Nanobody substitutions against an SCP-2 family protein

The target is an SCP-2 sterol transfer family protein from Desulfoluna, possibly a single domain of it. Its site combines strand residues such as Thr60, Val92 and Thr122 with charged loops carrying Arg62, Asp63 and Asp85.

Target sequence: MNFFKRRLIEHRVKGAVGLINSRAMDLFLETLLSLMRFAFILDRDFRRNIEGFQGRYAFTSRDGRIAASALFDGSRMKVKNRAVDEADVTIVFKDGKALRRFLFSENPDIIKAILDNEISYTGNLNYLAKFAYMAKHLQLNFAS

Starting nanobody: EVQLVESGGGLVQAGGSLRLSCVASGIDIKKSQIAWYRQPPGNERDWVATILKDQLYYADSVKGRFTVSRDNAKNTLYLQMNSLEPEDTATYYCWDNKRKIWGQGTLVTVSS

Backbone model:
Amino acid sequence: MNFFKRRLIEHRVKGAVGLINSRAMDLFLETLLSLMRFAFILDRDFRRNIEGFQGRYAFTSRDGRIAASALFDGSRMKVKNRAVDEADVTIVFKDGKALRRFLFSENPDIIKAILDNEISYTGNLNYLAKFAYMAKHLQLNFAS
Amino acid sequence: EVQLVESGGGLVQAGGSLRLSCVASGIDIKKSQIAWYRQPPGNERDWVATILKDQLYYADSVKGRFTVSRDNAKNTLYLQMNSLEPEDTATYYCWDNKRKIWGQGTLVTVSS
């Protein structure tokens, strides 16, 4: 992804989030996960993060307005617009604003977010750490 | 196939109590994220409460007054509403997050 396309996408996404409710945040999350999948296709170094990794992530909110899944099968990532039942970890955001605050944080901190009642989870905490690492890696790529 | 059916609505005096039921078919409510929403007359639907497996979440406006419970054998979700106020007047709906489906709703009217 070249510099101009990256900046245009970030600008449009930030503008949309500032104007729209939980439904917009659901679309934003799906879009972000799709961009993450796209980065795995284009960037060999980024793809290394998922080689041999299997994991099923569900993302939802307490009000049920956010629903997405990221599925890793050891070689690729799939994105779904719903929360799958058999997730290794389900990450539950308080609401769309909590999702926005977490995604736009300079240094996302899962533990702090849980302590602040912004995020809760069910399932295996180790998968949360892997997701946080991948999200931070993606953020650094866009910042360059 | 997949269906949510709410019941138990009615007219109740302020300070009273009412229990709503949401009977699910075609899904296993134990494994699902199901939410209660309400739509006051002339307004948008507002989130009330959610059950996700064994985790319970409540909107601030109903905390301490409303309780969600589940009967897995009957595949039914309950909303126990206590200390009802006129502002609680609304049509109450179940929402299945996974399948993006609503029930038909049940009307609750709280009079002064």

All structures and binding effects here are computed rather than measured, and may be mistaken. Numbering runs sequentially along each chain. Substitutions are always in the nanobody, and each is compared with the working design, the best so far.

Problem. Does Asn97Asp strengthen, weaken or preserve binding?

Solution. It weakens it greatly, by this estimate. In CDR3, Asn97 hydrogen-bonds to target Thr60 and rests against Gly64, whereas the aspartate variant cannot be placed reliably. Aspartate is similar in size but charged and unable to donate a side-chain hydrogen bond, and either difference could matter.

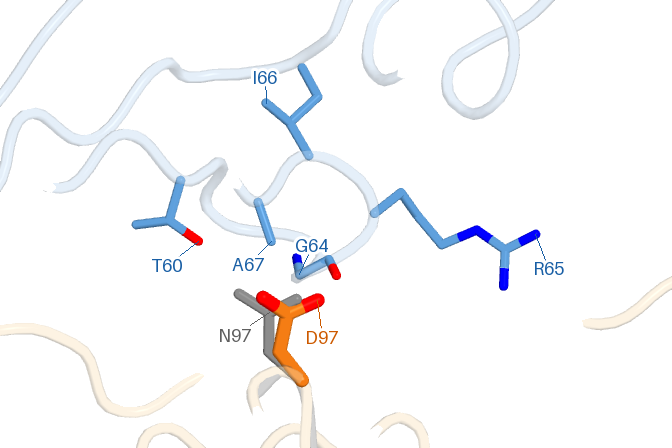
Asn97Asp overlaid on the earlier pose near target Thr60 and Gly64, with the old side chain gray, the new one orange and target residues blue. Throughout, dashed lines are the polar contacts of just the one model drawn; the text follows the consensus of the predictions, so the two can differ.

Problem. Claim: Tyr57Arg makes a better binder than the working design. Agree or disagree?

Solution. Disagree; predicted binding is far worse. Tyr57, in CDR2, lies against target Arg62 and Val92 and hydrogen-bonds to Ser120. Arginine yields no dependable pose, plausibly because it removes the aromatic ring and brings positive charge beside Arg62.

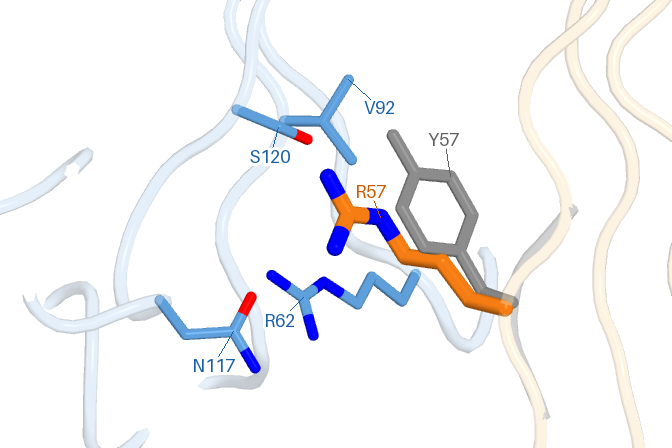
Tyr57Arg overlaid on the earlier pose near target Arg62, Val92 and Ser120.

Problem. Is Tyr57Leu expected to keep, gain or lose binding?

Solution. It is expected to lose a great deal, and its placement is uncertain. Leucine is hydrophobic, but has neither the flat face tyrosine offers target Arg62 nor a hydroxyl for Ser120. Hydrophobicity alone seems insufficient.

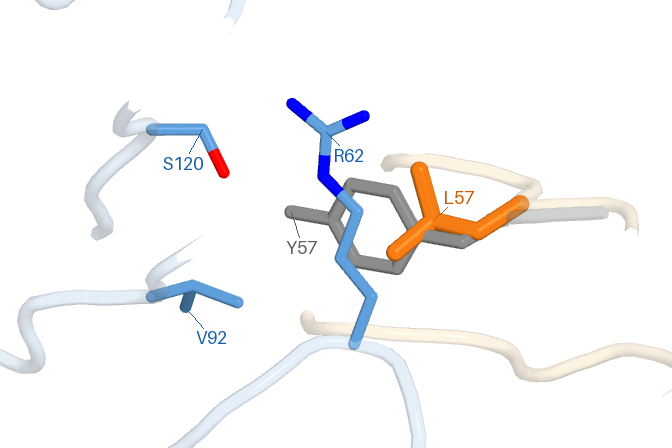
Tyr57Leu overlaid on the earlier pose near target Arg62, Val92 and Ser120.

Problem. Is Gln55Asn worse at binding than the working design?

Solution. No, it is predicted to be equivalent, and we keep glutamine. This CDR2 residue hydrogen-bonds to the backbone of target Tyr121 and touches Thr122; the shorter asparagine only grazes Thr122. Elsewhere, binder Trp95 gains contact with target Arg65, while binder Lys98 stops pressing against Asp85. The bond to Tyr121 appears dispensable.

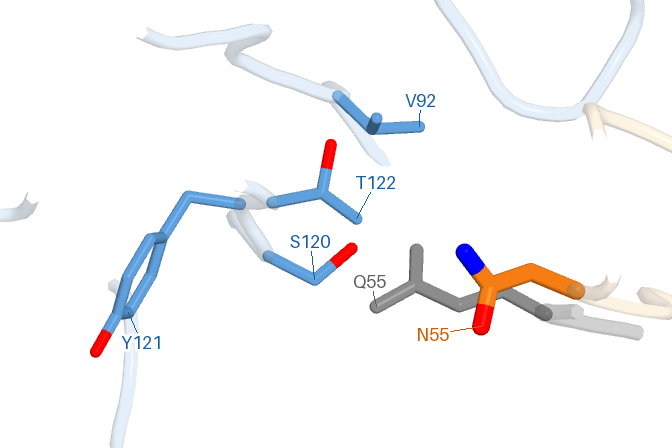
Gln55Asn beside target Tyr121 and Thr122.

Problem. Which binds more strongly, Thr50Tyr or the working design?

Solution. The working design, by a wide predicted margin. Thr50, in CDR2, sits against target Arg62 and hydrogen-bonds to its backbone. Tyrosine gives no trustworthy complex, perhaps because its ring cannot fit where a short side chain meets the target's main chain.

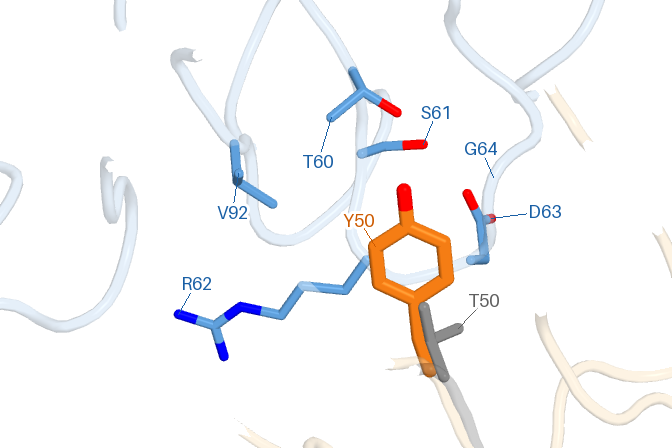
Thr50Tyr overlaid on the earlier pose near target Ser61, Arg62 and Asp63.

Problem. What is your best estimate for Gln33Asn: stronger, weaker or unchanged binding?

Solution. Weaker, by this estimate. From CDR1, Gln33 touches target Thr60 and hydrogen-bonds to it and to the backbone of Ser61. Asparagine leaves the pose in doubt; with one less methylene, its amide may fall short of those partners.

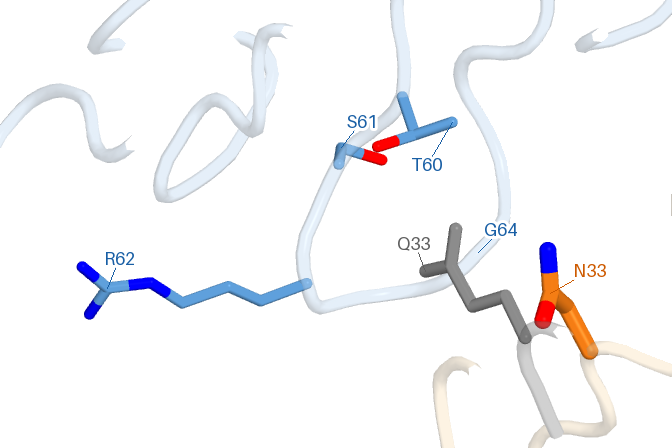
Gln33Asn near target Thr60 and Ser61.

Problem. Claim: Lys98Pro improves on the working design. Agree or disagree?

Solution. Agree, it is predicted to bind better and becomes the working design. In CDR3, Lys98 forms a salt bridge with target Asp85. Proline instead nestles against Ala83, making a backbone-to-backbone hydrogen bond. Binder Arg45 gains a backbone hydrogen bond to target Arg65, and binder Lys100 now reaches Ala67 and the backbone of Asn81. Meanwhile, binder Tyr57 loses target Val92, and binder Asn97 its bond to Thr60. Proline restricts the backbone, so it may favor a loop shape worth more than the salt bridge.

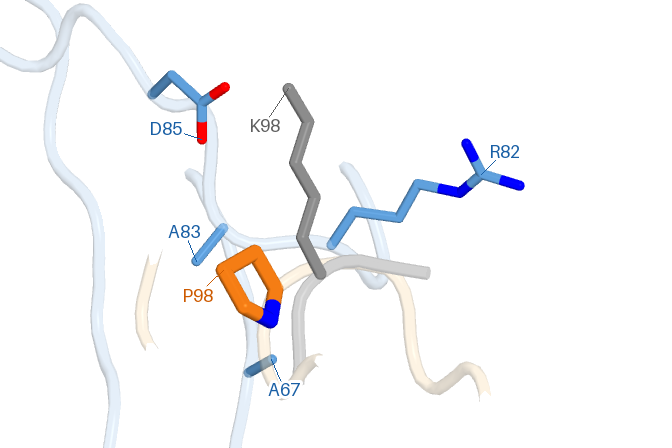
Lys98Pro near target Ala83 and Asp85.

Problem. Should we expect Leu52Ala to keep, gain or lose binding?

Solution. A large loss is likely, with no convincing pose. Leu52, in CDR2, only brushes target Val92 and Thr122, so its contacts do not explain the size of the effect. Its bulk may support the loop or shield the interface from water.

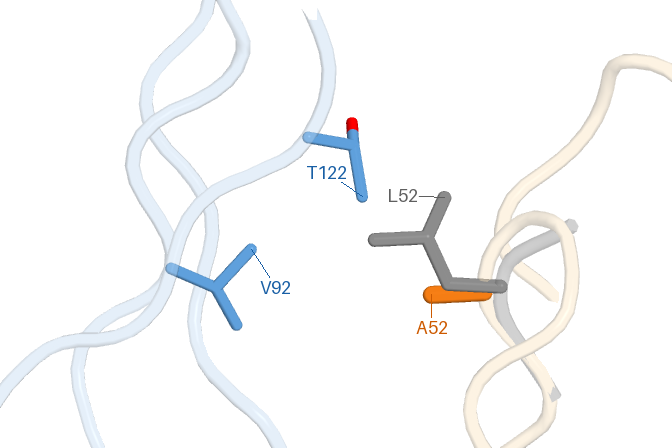
Leu52Ala overlaid on the earlier pose near target Val92 and Thr122.

Problem. Does Tyr57Trp bind worse than the working design?

Solution. No, it is predicted to bind better, and we carry it forward. Tyrosine now touches target Arg62 and hydrogen-bonds to Ser120. Tryptophan gives up that bond but spreads across Arg62, Val92 and Ser120, while binder Asn97 gains a hydrogen bond to the target's Gly64 backbone. Broad aromatic coverage seems more valuable than the hydroxyl.

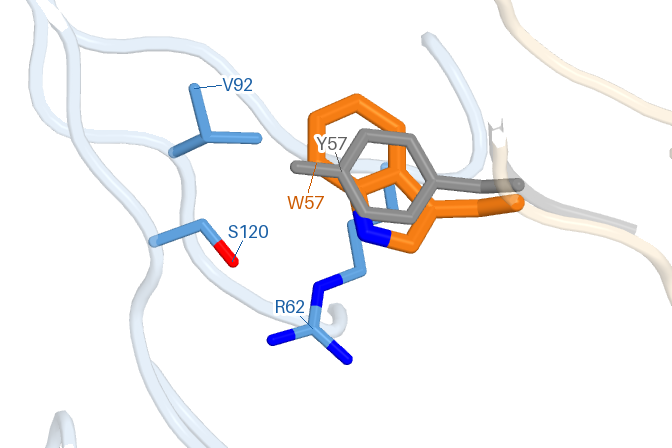
Tyr57Trp with target Arg62, Val92 and Ser120.

Problem. Rank Trp57Asp against the working design: which binds more strongly?

Solution. The working design appears far stronger. Aspartate still touches target Arg62 but forms no salt bridge, and abandons Val92 and Ser120. Binder Thr50 gains contact with Arg62, but binder Gln33 loses Thr60, and binder Trp47 loses a hydrogen bond to the Arg62 backbone. An opposite charge apparently cannot replace the ring.

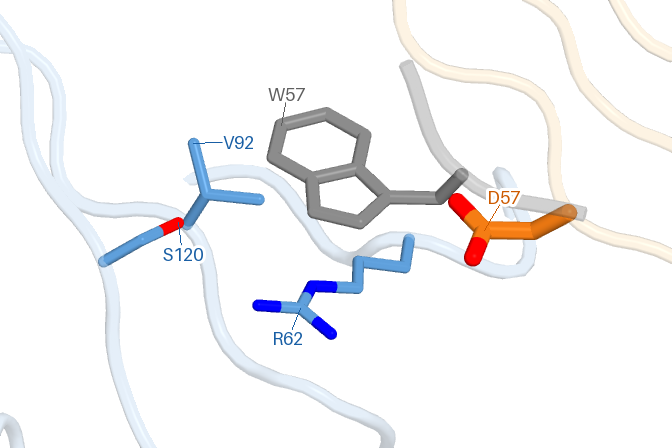
Trp57Asp with target Arg62, Val92 and Ser120.

Problem. Would you estimate that Lys100Thr strengthens, weakens or preserves binding?

Solution. It strengthens it, by this estimate, and joins the working design. Lys100, in CDR3, forms a salt bridge with target Asp26, touches Ala67 and hydrogen-bonds to the backbones of Ala67 and Asn81. Threonine trades these for contact and a hydrogen bond with target Arg82, which may prefer a small neutral neighbor.

Elsewhere, binder Lys53 meets target Thr122, binder Pro98 meets Asp85, and binder Asn97 regains its bond to Thr60. Binder Gln33 loses Thr60, and binder Trp47 its bond to the Arg62 backbone. The benefit may therefore reflect a wider resettling.

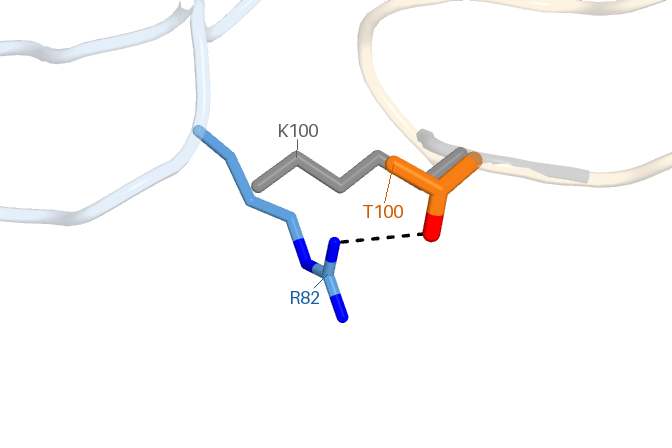
Lys100Thr beside target Arg82, with the old binder overlaid on the new pose.

Problem. Claim: Trp57Tyr now makes a better binder. Agree or disagree?

Solution. Disagree; it is predicted to bind worse, so tryptophan stays. Tyrosine keeps contact with target Arg62 and Val92 and restores the hydrogen bond to Ser120, but binder Thr100 no longer rests against Arg82. The larger ring again seems preferable.

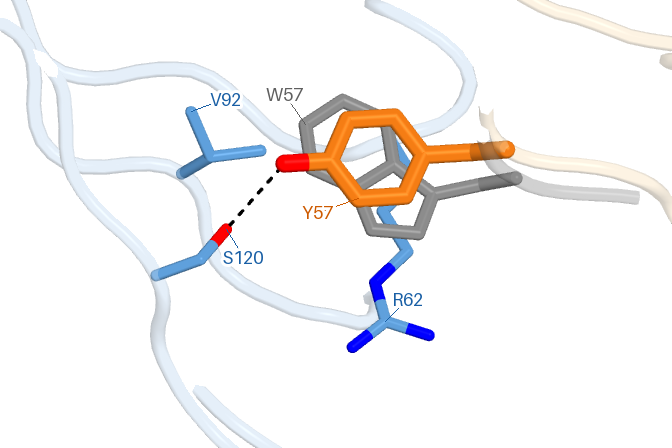
Trp57Tyr with target Arg62, Val92 and Ser120.

Problem. Is Leu52Asn likely to keep, gain or lose binding?

Solution. It is predicted to lose heavily. Leu52 now lies against target Thr122, whereas the asparagine variant has no reliable placement. Asparagine is close to leucine in size but polar, which suggests that this position needs nonpolar bulk.

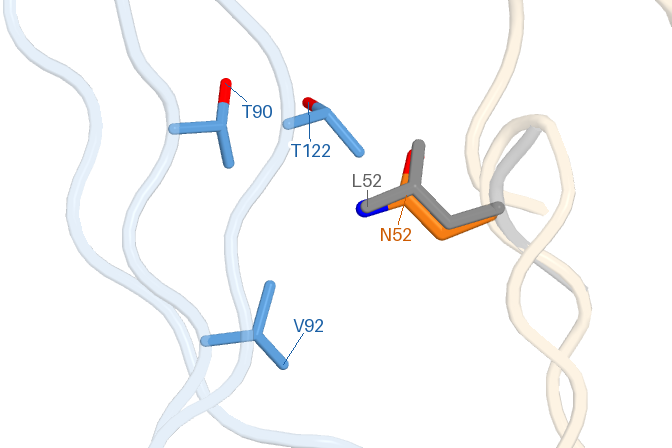
Leu52Asn overlaid on the earlier pose near target Thr90, Val92 and Thr122.

Problem. Is Trp57Ala a worse binder than the working design?

Solution. Yes, far worse in the prediction, and its pose is unresolved. A methyl group presumably cannot cover target Arg62, Val92 and Ser120 as tryptophan does. Every nonaromatic residue tried here fares poorly.

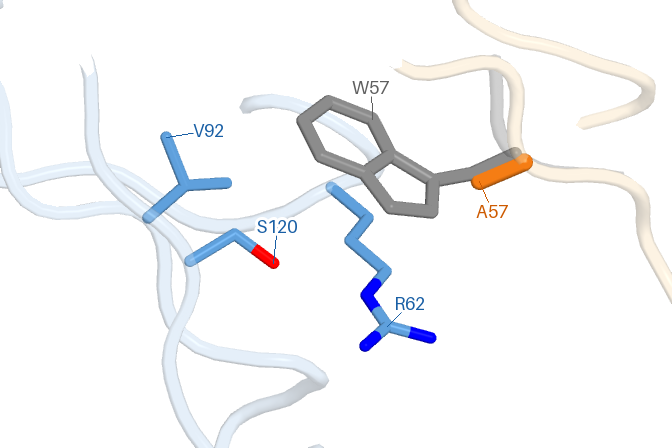
Trp57Ala overlaid on the earlier pose near target Arg62, Val92 and Ser120.

Problem. Which ranks higher for binding, Leu52Phe or the working design?

Solution. Neither; they look equivalent in the prediction, and leucine stays. Phenylalanine extends the contact from target Thr122 to Thr90 and Val92, while binder Lys53 loses Thr122. The position seems to accept either large hydrophobic residue, with no reward for extra reach.

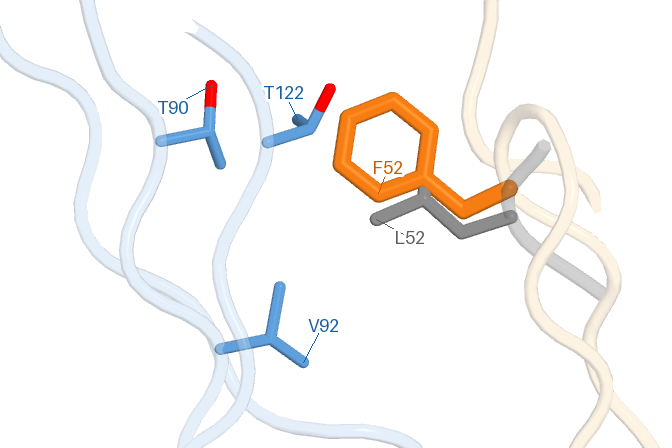
Leu52Phe with target Thr90, Val92 and Thr122.

The best design overall is Tyr57Trp/Lys98Pro/Lys100Thr, with a confidently modelled interface and far better predicted binding than the start.

Final sequence: EVQLVESGGGLVQAGGSLRLSCVASGIDIKKSQIAWYRQPPGNERDWVATILKDQLWYADSVKGRFTVSRDNAKNTLYLQMNSLEPEDTATYYCWDNPRTIWGQGTLVTVSS

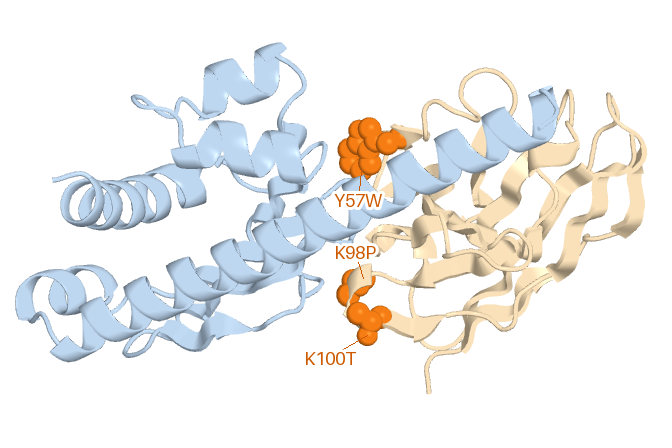
The final complex, with the target pale blue, the binder pale orange and the side chains that differ from the start as orange spheres.

What does this target want from a binder? The predictions favor a broad aromatic at position 57, tryptophan above tyrosine, covering target Arg62, Val92 and Ser120, and leucine or phenylalanine at 52 against Thr122. They favor keeping the binder's neutral hydrogen-bonding residues: Gln33 for the target's Ser61 backbone, Thr50 for its Arg62 backbone and Asn97 for Thr60. Position 55 accepts either amide.

In CDR3, they prefer proline at 98, finally beside target Val84 and Asp85, and threonine at 100 against Arg82, even over salt-bridging lysines; binder Arg99 pairs with Asp85 in the final model. Framework residues Tyr37, Asn43, Arg45 and Trp47 also meet the target, but remain untested. The predictions argue against nonaromatic residues at 57, small or polar ones at 52, a bulky ring at 50, a shorter amide at 33 and negative charge at 97.